# Editing a nanobody against E. coli YbjQ

The starting design is a 123-residue nanobody (VHH) that sits across a helix and the N-terminal strand of its target, the UPF0145 protein YbjQ from Escherichia coli O8. All structures and binding outcomes here are computer predictions, not measurements.

Target sequence: MQFSTTPTLEGQTIVEYCGVVTGEAILGANIFRDFFAGIRDIVGGRSGAYEKELRKAREIAFEELGSQARALGADAVVGIDIDYETVGQNGSMLMVSVSGTAVKTRR

Starting nanobody: QVQLQESGGGLVQPGGSLRLSCAASGFTFSKYSMNWVRQAPGEGREWVSSIFWYSGRTYYADSVKGRFTIARDNVKNTLYLLMDSLKSDDTAVYYCARLNFNPERFGNEFDSWGQGTQVTVSS

Modelled complex:
């Protein structure tokens, strides 16, 4: 499954609009609290670990998006938008949300 | 080394049932979405079903919805396809495939495949 933020794909023609697809993942409050409560004296390591967890959350969201698109018979997802939102009580969690248009293409 | 080995194929009459298995090794099975893909004689490959590693959510092609069930056992590192109400159109080689992210194309691809198991539905 190919992903793109653009509405078209170079070298491919969209032949069918299959529908809108989405994916979400939540990075929980315990991960945020553990990082920020005890981490002030660890330089660089804290930043790398947090970025790794954000990357995992993005990949989970994209995998759900791709699975929905495949179930619709699509070859690709175009027009992808990625959003990050704080959710939960006092903004204690981070949600990664992706959306796009599932399409069939021809080379 | 990633290894996928399918089994459980065979000859069955229309309306019959089969259970396919795929034994996985060489990777952390519970951290990957797994798929069934089939190829009928003279045809391209057709995606059949997926199970998402993160949520356990299952997905099916329209041609098999209500008849096939994908399942996994993360203790035994085994993927299953329960096939009921088989039709002649289900005759194909069935492959187990692992889904992974491809950073070069910014997408998800099947990066590992089993050797396949033959399912034949005939009266």
């Amino acid at each position: 499954m190919q992903f793109s933020t653009t509405p078209t794909l170079e070298g491919q023609t969209i032949v069918e609009y299959c529908g809108v697809v989405t994916g979400e993942a939540i990075l929980g409050a315990n991960i945020f609290r553990d990082f920020f409560a005890g981490i002030r004296d660890i330089v660089g390591g804290r930043s790398g670990a947090y970025e790794k967890e954000l990357r995992k959350a993005r990949e989970i969201a994209f995998e759900e998006l791709g699975s929905q698109a495949r179930a619709l018979g699509a070859d690709a997802v175009v027009g992808i938008d990625i959003d990050y939102e704080t959710v939960g009580q006092n903004g204690s969690m981070l949600m990664v949300s992706v959306s796009g248009t599932a399409v069939k293409t021809r080379r | 080394q990633v290894q996928l080995q399918e089994s459980g194929g065979g000859l069955v009459q229309p309306g019959g049932s089969l259970r396919l298995s795929c034994a996985a090794s060489g990777f952390t099975f519970s951290k990957y979405s797994m798929n069934w893909v089939r190829q009928a004689p003279g045809e391209g490959r057709e995606w059949v079903s997926s199970i998402f590693w993160y949520s356990g959510r299952t997905y099916y092609a329209d041609s098999v919805k209500g008849r096939f069930t994908i399942a996994r056992d993360n203790v035994k590192n085994t993927l299953y396809l329960l096939m009921d109400s088989l039709k002649s159109d289900d005759t194909a080689v069935y492959y187990c495939a692992r889904l992974n992210f491809n950073p070069e194309r910014f997408g998800n691809e099947f990066d590992s495949w089993g050797q396949g198991t033959q399912v034949t539905v005939s009266s």

Numbering is sequential along each chain, not by an antibody scheme. In the binder's CDR2, F52, W53, Y54 and Y59 line the target helix from I60 to A71, and R57 forms a salt bridge with target E64. Binder S33 and W53 hydrogen bond to target E63, while binder W47 and F110 rest against target R70. In CDR3, F106 and N108 make backbone hydrogen bonds with target F3 and M1, respectively.

Each candidate is made from, and compared with, the baseline, meaning the best design so far.

## S to T at position 33

Binder S33, in CDR1, hydrogen bonds to target E63. Threonine is predicted to diminish binding, and the edit is dropped. The candidate cannot be placed reliably on the target, so the cause is uncertain, but the added methyl group may fit poorly among its present neighbours.

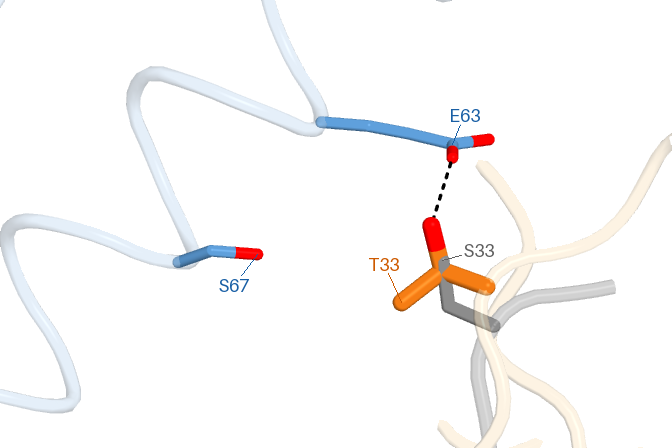
S to T at position 33, with the old side chain gray, the new one orange, and target E63 and S67 blue. In every panel, a dashed line is a polar contact in that particular model; the text goes by what most predictions agree on, which may be fewer bonds.

## F to H at position 52

Binder F52 lies against target I60, E63 and E64. With histidine, the modelled interface deteriorates. No dependable structure emerges, though a polar ring may give up nonpolar contact without reaching a hydrogen bond partner.

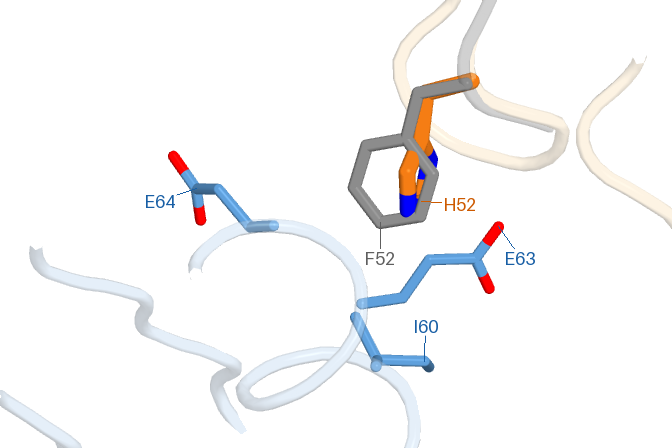
F to H at position 52, overlaid on the baseline pose beside target I60, E63 and E64.

## Y to D at position 59

Binder Y59 covers target S67, Q68 and A71. Aspartate brings a large predicted loss and leaves the placement unclear. It is probably too short to cover this patch, and its charge may be unwelcome near target E64.

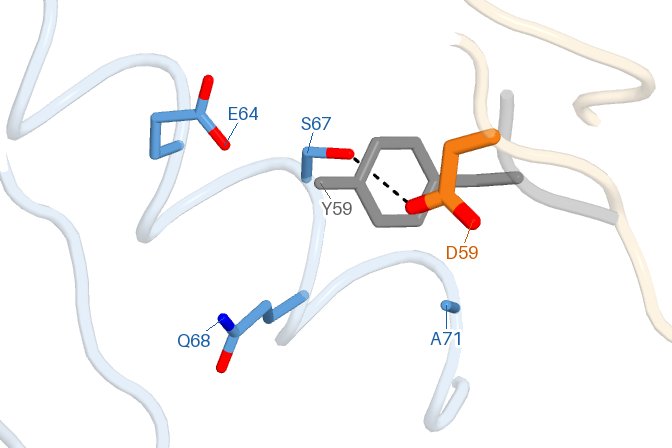
Y to D at position 59, with target E64, S67, Q68 and A71.

## Y to N at position 59

Here a neutral amide replaces the ring over target S67, Q68 and A71. The edit is predicted to diminish binding, with no trustworthy contacts to inspect. Since asparagine resembles aspartate in size, its milder loss suggests that both the charge and the missing ring matter.

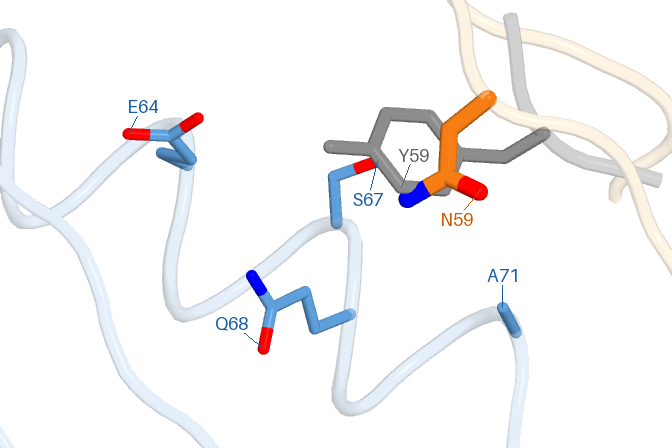
Y to N at position 59, with target E64, S67, Q68 and A71.

## Y to H at position 54

Binder Y54 leans on target I60. With histidine, the modelled interface deteriorates sharply and the binder's position becomes uncertain. A smaller, more polar ring is plausibly a poorer partner for isoleucine's hydrocarbon side chain.

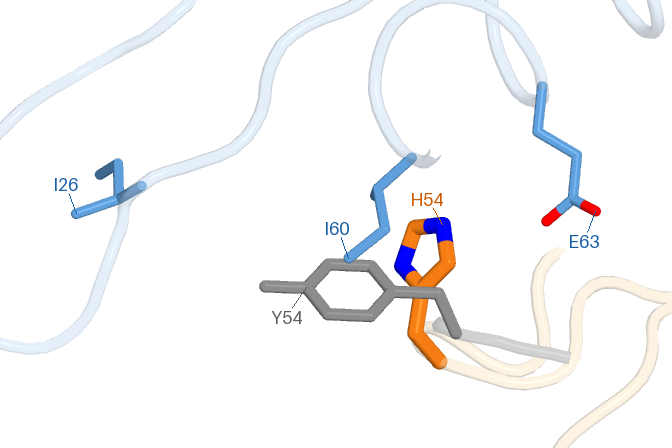
Y to H at position 54, near target I26, I60 and E63.

## S to L at position 33, Y to A at 59, F to S at 110

In the baseline, S33 bonds to target E63, Y59 covers target S67, Q68 and A71, and F110 meets target R70. Together the edits give a large predicted loss, without a reliable pose. Removing a hydroxyl and two aromatic rings could hurt in several ways, and no single edit can be blamed.

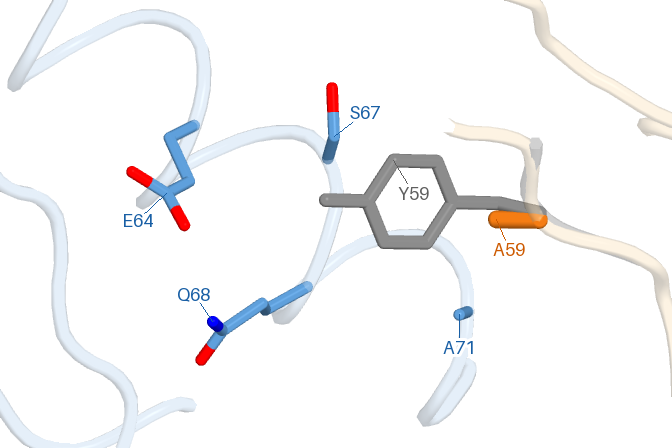
Y to A at position 59, overlaid on the baseline pose with target E64, S67, Q68 and A71.

## Y to H at position 59

Histidine puts a different ring where Y59 meets target S67, Q68 and A71. It is predicted to diminish binding greatly. The new contacts are unresolved, but a ring alone is apparently insufficient, and tyrosine's size or reach may matter.

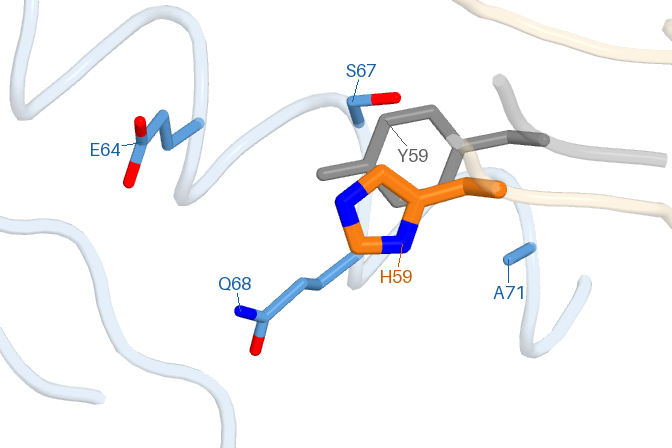
Y to H at position 59, beside target E64, S67, Q68 and A71.

## F to I at position 52

A branched aliphatic side chain replaces the ring against target I60, E63 and E64. The result is a large predicted loss, with no settled placement. Isoleucine branches right next to the backbone, which may put bulk where there is little room.

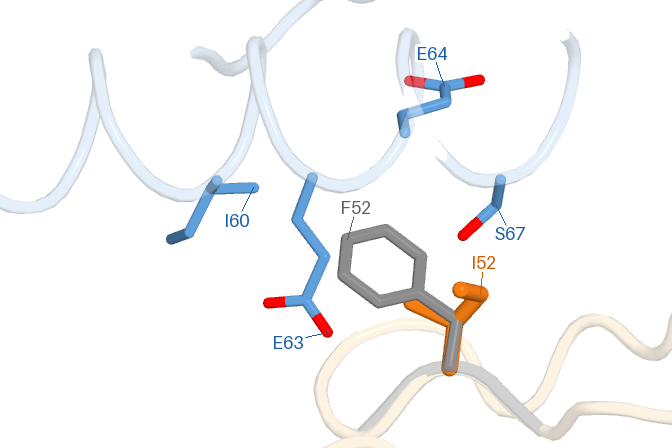
F to I at position 52, overlaid on the baseline pose with target I60, E63, E64 and S67.

## F to W at position 52

Tryptophan enlarges the ring facing target I60, E63 and E64. The modelled interface deteriorates severely. Crowding against the helix is a reasonable guess, though the structure is too uncertain to show it.

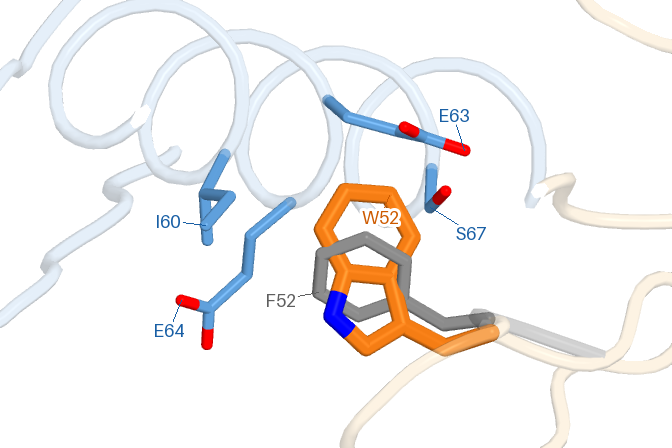
F to W at position 52, overlaid on the baseline pose with target I60, E63, E64 and S67.

## S to K at position 33

Lysine brings a positive charge to the site where binder S33 bonds to target E63. It is predicted to diminish binding greatly, and no credible pose results. The charges are complementary, but lysine is probably too long for a gap that serine already spans.

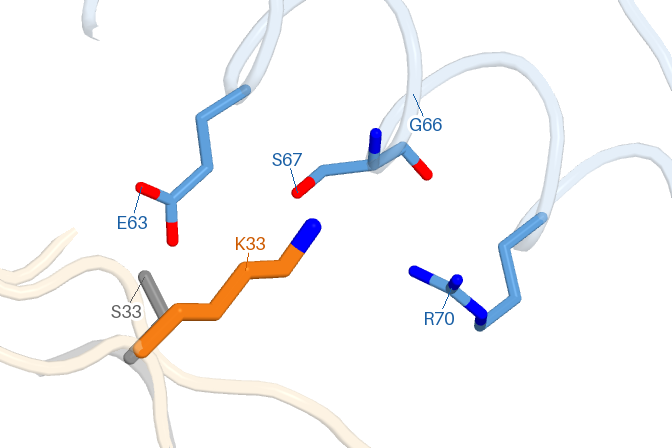
S to K at position 33, overlaid on the baseline pose with target E63, G66, S67 and R70.

## F to S at position 52

A small polar residue replaces the ring lying on target I60, E63 and E64. This is predicted to boost binding, and the candidate replaces the starting design as the baseline.

Binder S52 now hydrogen bonds to target E64, as does binder S55, and binder Y54 gains contact with target A25. Removing the ring may let CDR2 settle so that its hydroxyls can reach the glutamate's carboxylate.

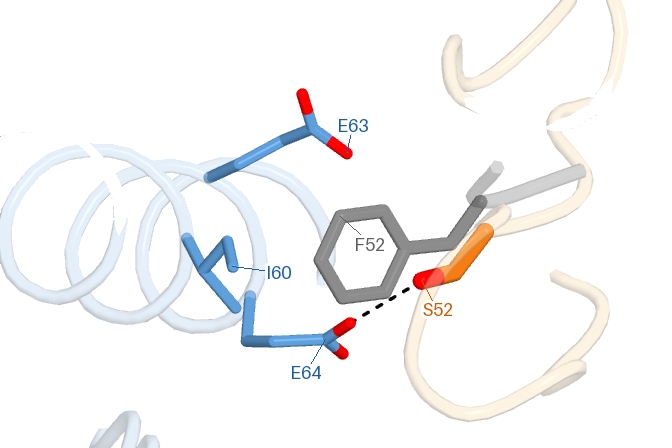
F to S at position 52, with target I60, E63 and E64.

## Y to T at position 59

Binder Y59 still spans target S67, Q68 and A71. Threonine gives a predicted loss, so tyrosine stays. T59 hydrogen bonds to target S67, and binder N108 gains a bond to the backbone of target F62. These apparently fail to repay the loss of the ring's broad contact.

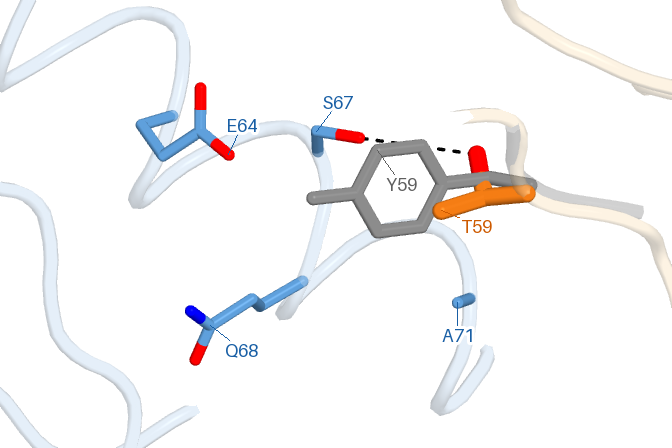
Y to T at position 59, with target E64, S67, Q68 and A71.

## Y to M at position 54, S to Y at 55, G to W at 107

Binder Y54 touches target A25 and I60 and hydrogen bonds to the backbone of I26. Binder S55 bonds to target E64, while G107 only grazes target M1, Q2 and F3. The modelled interface deteriorates sharply, and the edits are discarded. Lost hydrogen bonds or added bulk could be responsible, but the effects cannot be separated and the placement is unreliable.

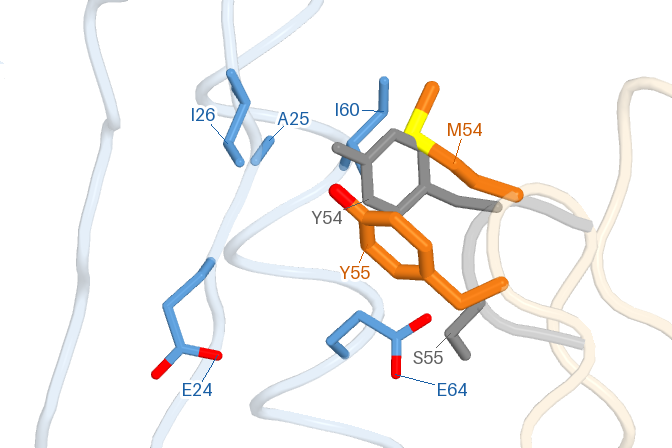
Y to M at position 54 and S to Y at 55, with target E24, A25, I26, I60 and E64.

## G to T at position 107

Binder G107 makes only faint contact with target M1, Q2 and F3. With threonine, the modelled interface improves, and the edit is carried forward. T107 rests against target Q2. A modest side chain probably adds useful surface, and it may also steady the loop where it pairs with the target strand.

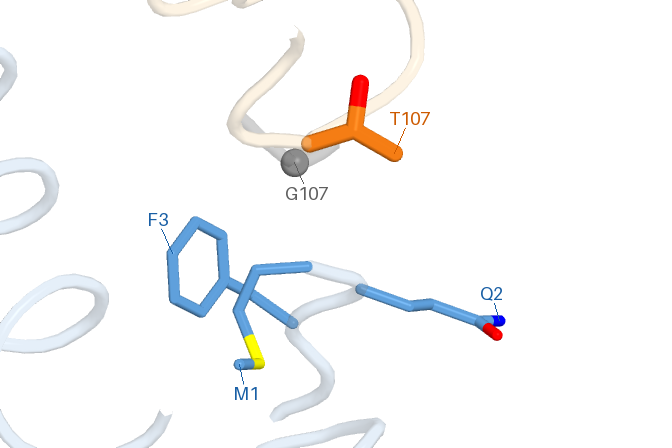
G to T at position 107, beside target M1, Q2 and F3.

## S to T at position 33, S to L at 52, L to G at 99

In this baseline, S33 scarcely reaches target E63, S52 bonds to target E64, and L99 only brushes target S67 and R70. The combination yields a predicted gain and becomes the baseline.

T33 hydrogen bonds to target E63, L52 lies against target E64 and S67, and G99 has little contact with target E63. Binder R57 also regains its salt bridge with target E64.

No edit can take the credit alone. Threonine at 33 is a predicted loss in the starting design, so its surroundings may matter, and removing the side chain at 99 perhaps makes room for it. Leucine branches farther from the backbone than isoleucine, which might make it easier to fit at 52.

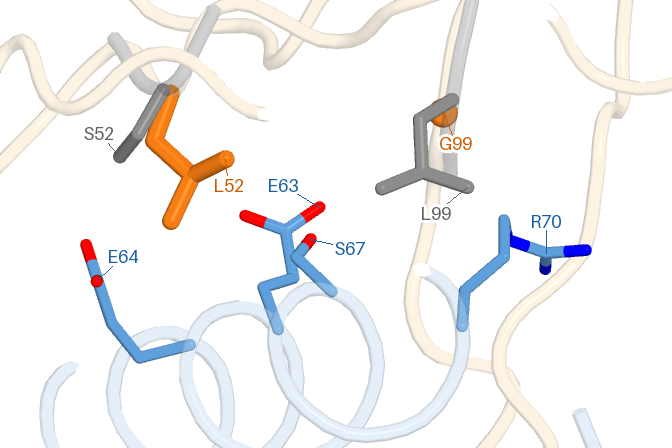
S to L at position 52 and L to G at 99, with target E63, E64, S67 and R70.

## G to H at position 99, T to I at 107, F to Q at 110

Binder G99 hardly meets target E63, T107 now contacts target M1, and F110 lies against target R70. These edits are predicted to diminish binding greatly and are not kept. With no dependable pose, the cause stays open. Histidine may crowd the helix, or glutamine may be a poor substitute for a flat ring against arginine.

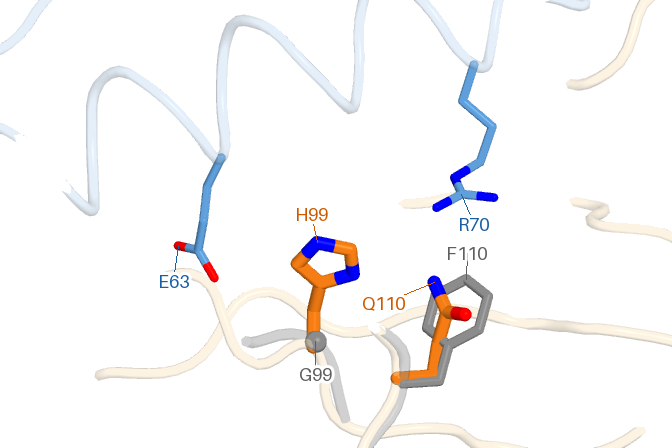
G to H at position 99 and F to Q at 110, overlaid on the baseline pose with target E63 and R70.

## F to L at position 101

Binder F101, in CDR3, nestles against target F3, E59 and F62, linking strand and helix. Leucine brings a large predicted loss, so phenylalanine stays. The new contacts cannot be read reliably, but the target's aromatic rings probably suit another ring better than a smaller aliphatic group.

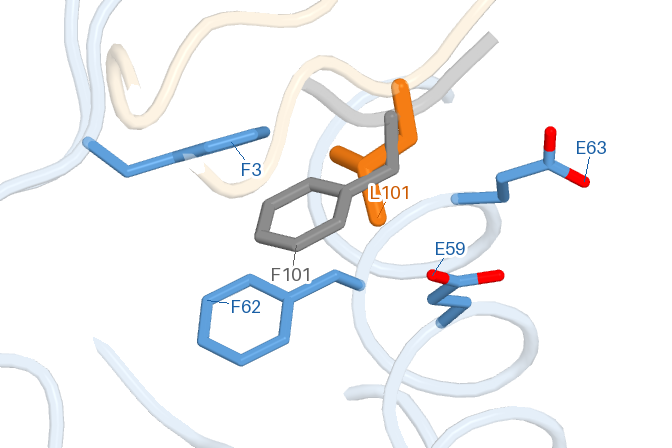
F to L at position 101, with target F3, E59, F62 and E63.

## The resulting design and what the target favors

The best design overall carries S to T at position 33, F to L at 52, L to G at 99 and G to T at 107. It shows a large predicted gain over the start, with moderate confidence in the modelled interface.

Final nanobody: QVQLQESGGGLVQPGGSLRLSCAASGFTFSKYTMNWVRQAPGEGREWVSSILWYSGRTYYADSVKGRFTIARDNVKNTLYLLMDSLKSDDTAVYYCARGNFNPERFTNEFDSWGQGTQVTVSS

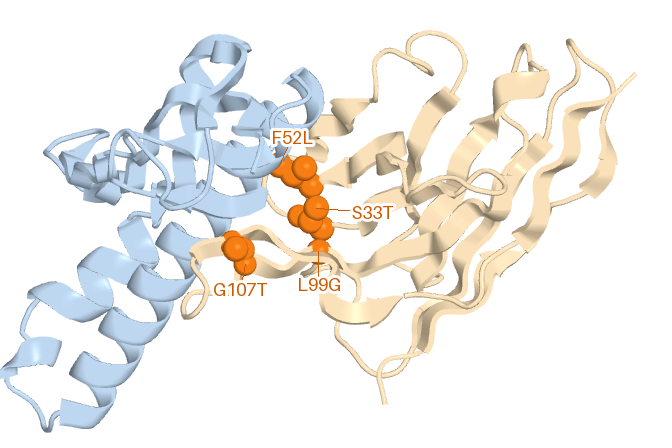
The final complex, with the target pale blue, the binder pale orange, and side chains that differ from the start as orange spheres.

Along the target helix, the predictions favor polar partners for the glutamates, flanked by aromatic rings. Binder T33 and W53 bond to target E63, and binder S55 and R57 engage target E64. Tyrosine is preferred at 54, against target A25 and I60, and at 59, over target S67, Q68 and A71. Binder W47 and F110 cover target R70, though neither is tested alone. Position 52 favors serine over phenylalanine and accepts leucine alongside T33 and G99.

At the target's N-terminal strand, the favored design keeps the backbone pairing of binder F106 and N108, with threonine between them and an aromatic F101 against target F3 and F62.

The predictions argue against lysine at 33, against histidine, isoleucine or tryptophan at 52, and against shrinking or removing the rings at 54, 59 and 101.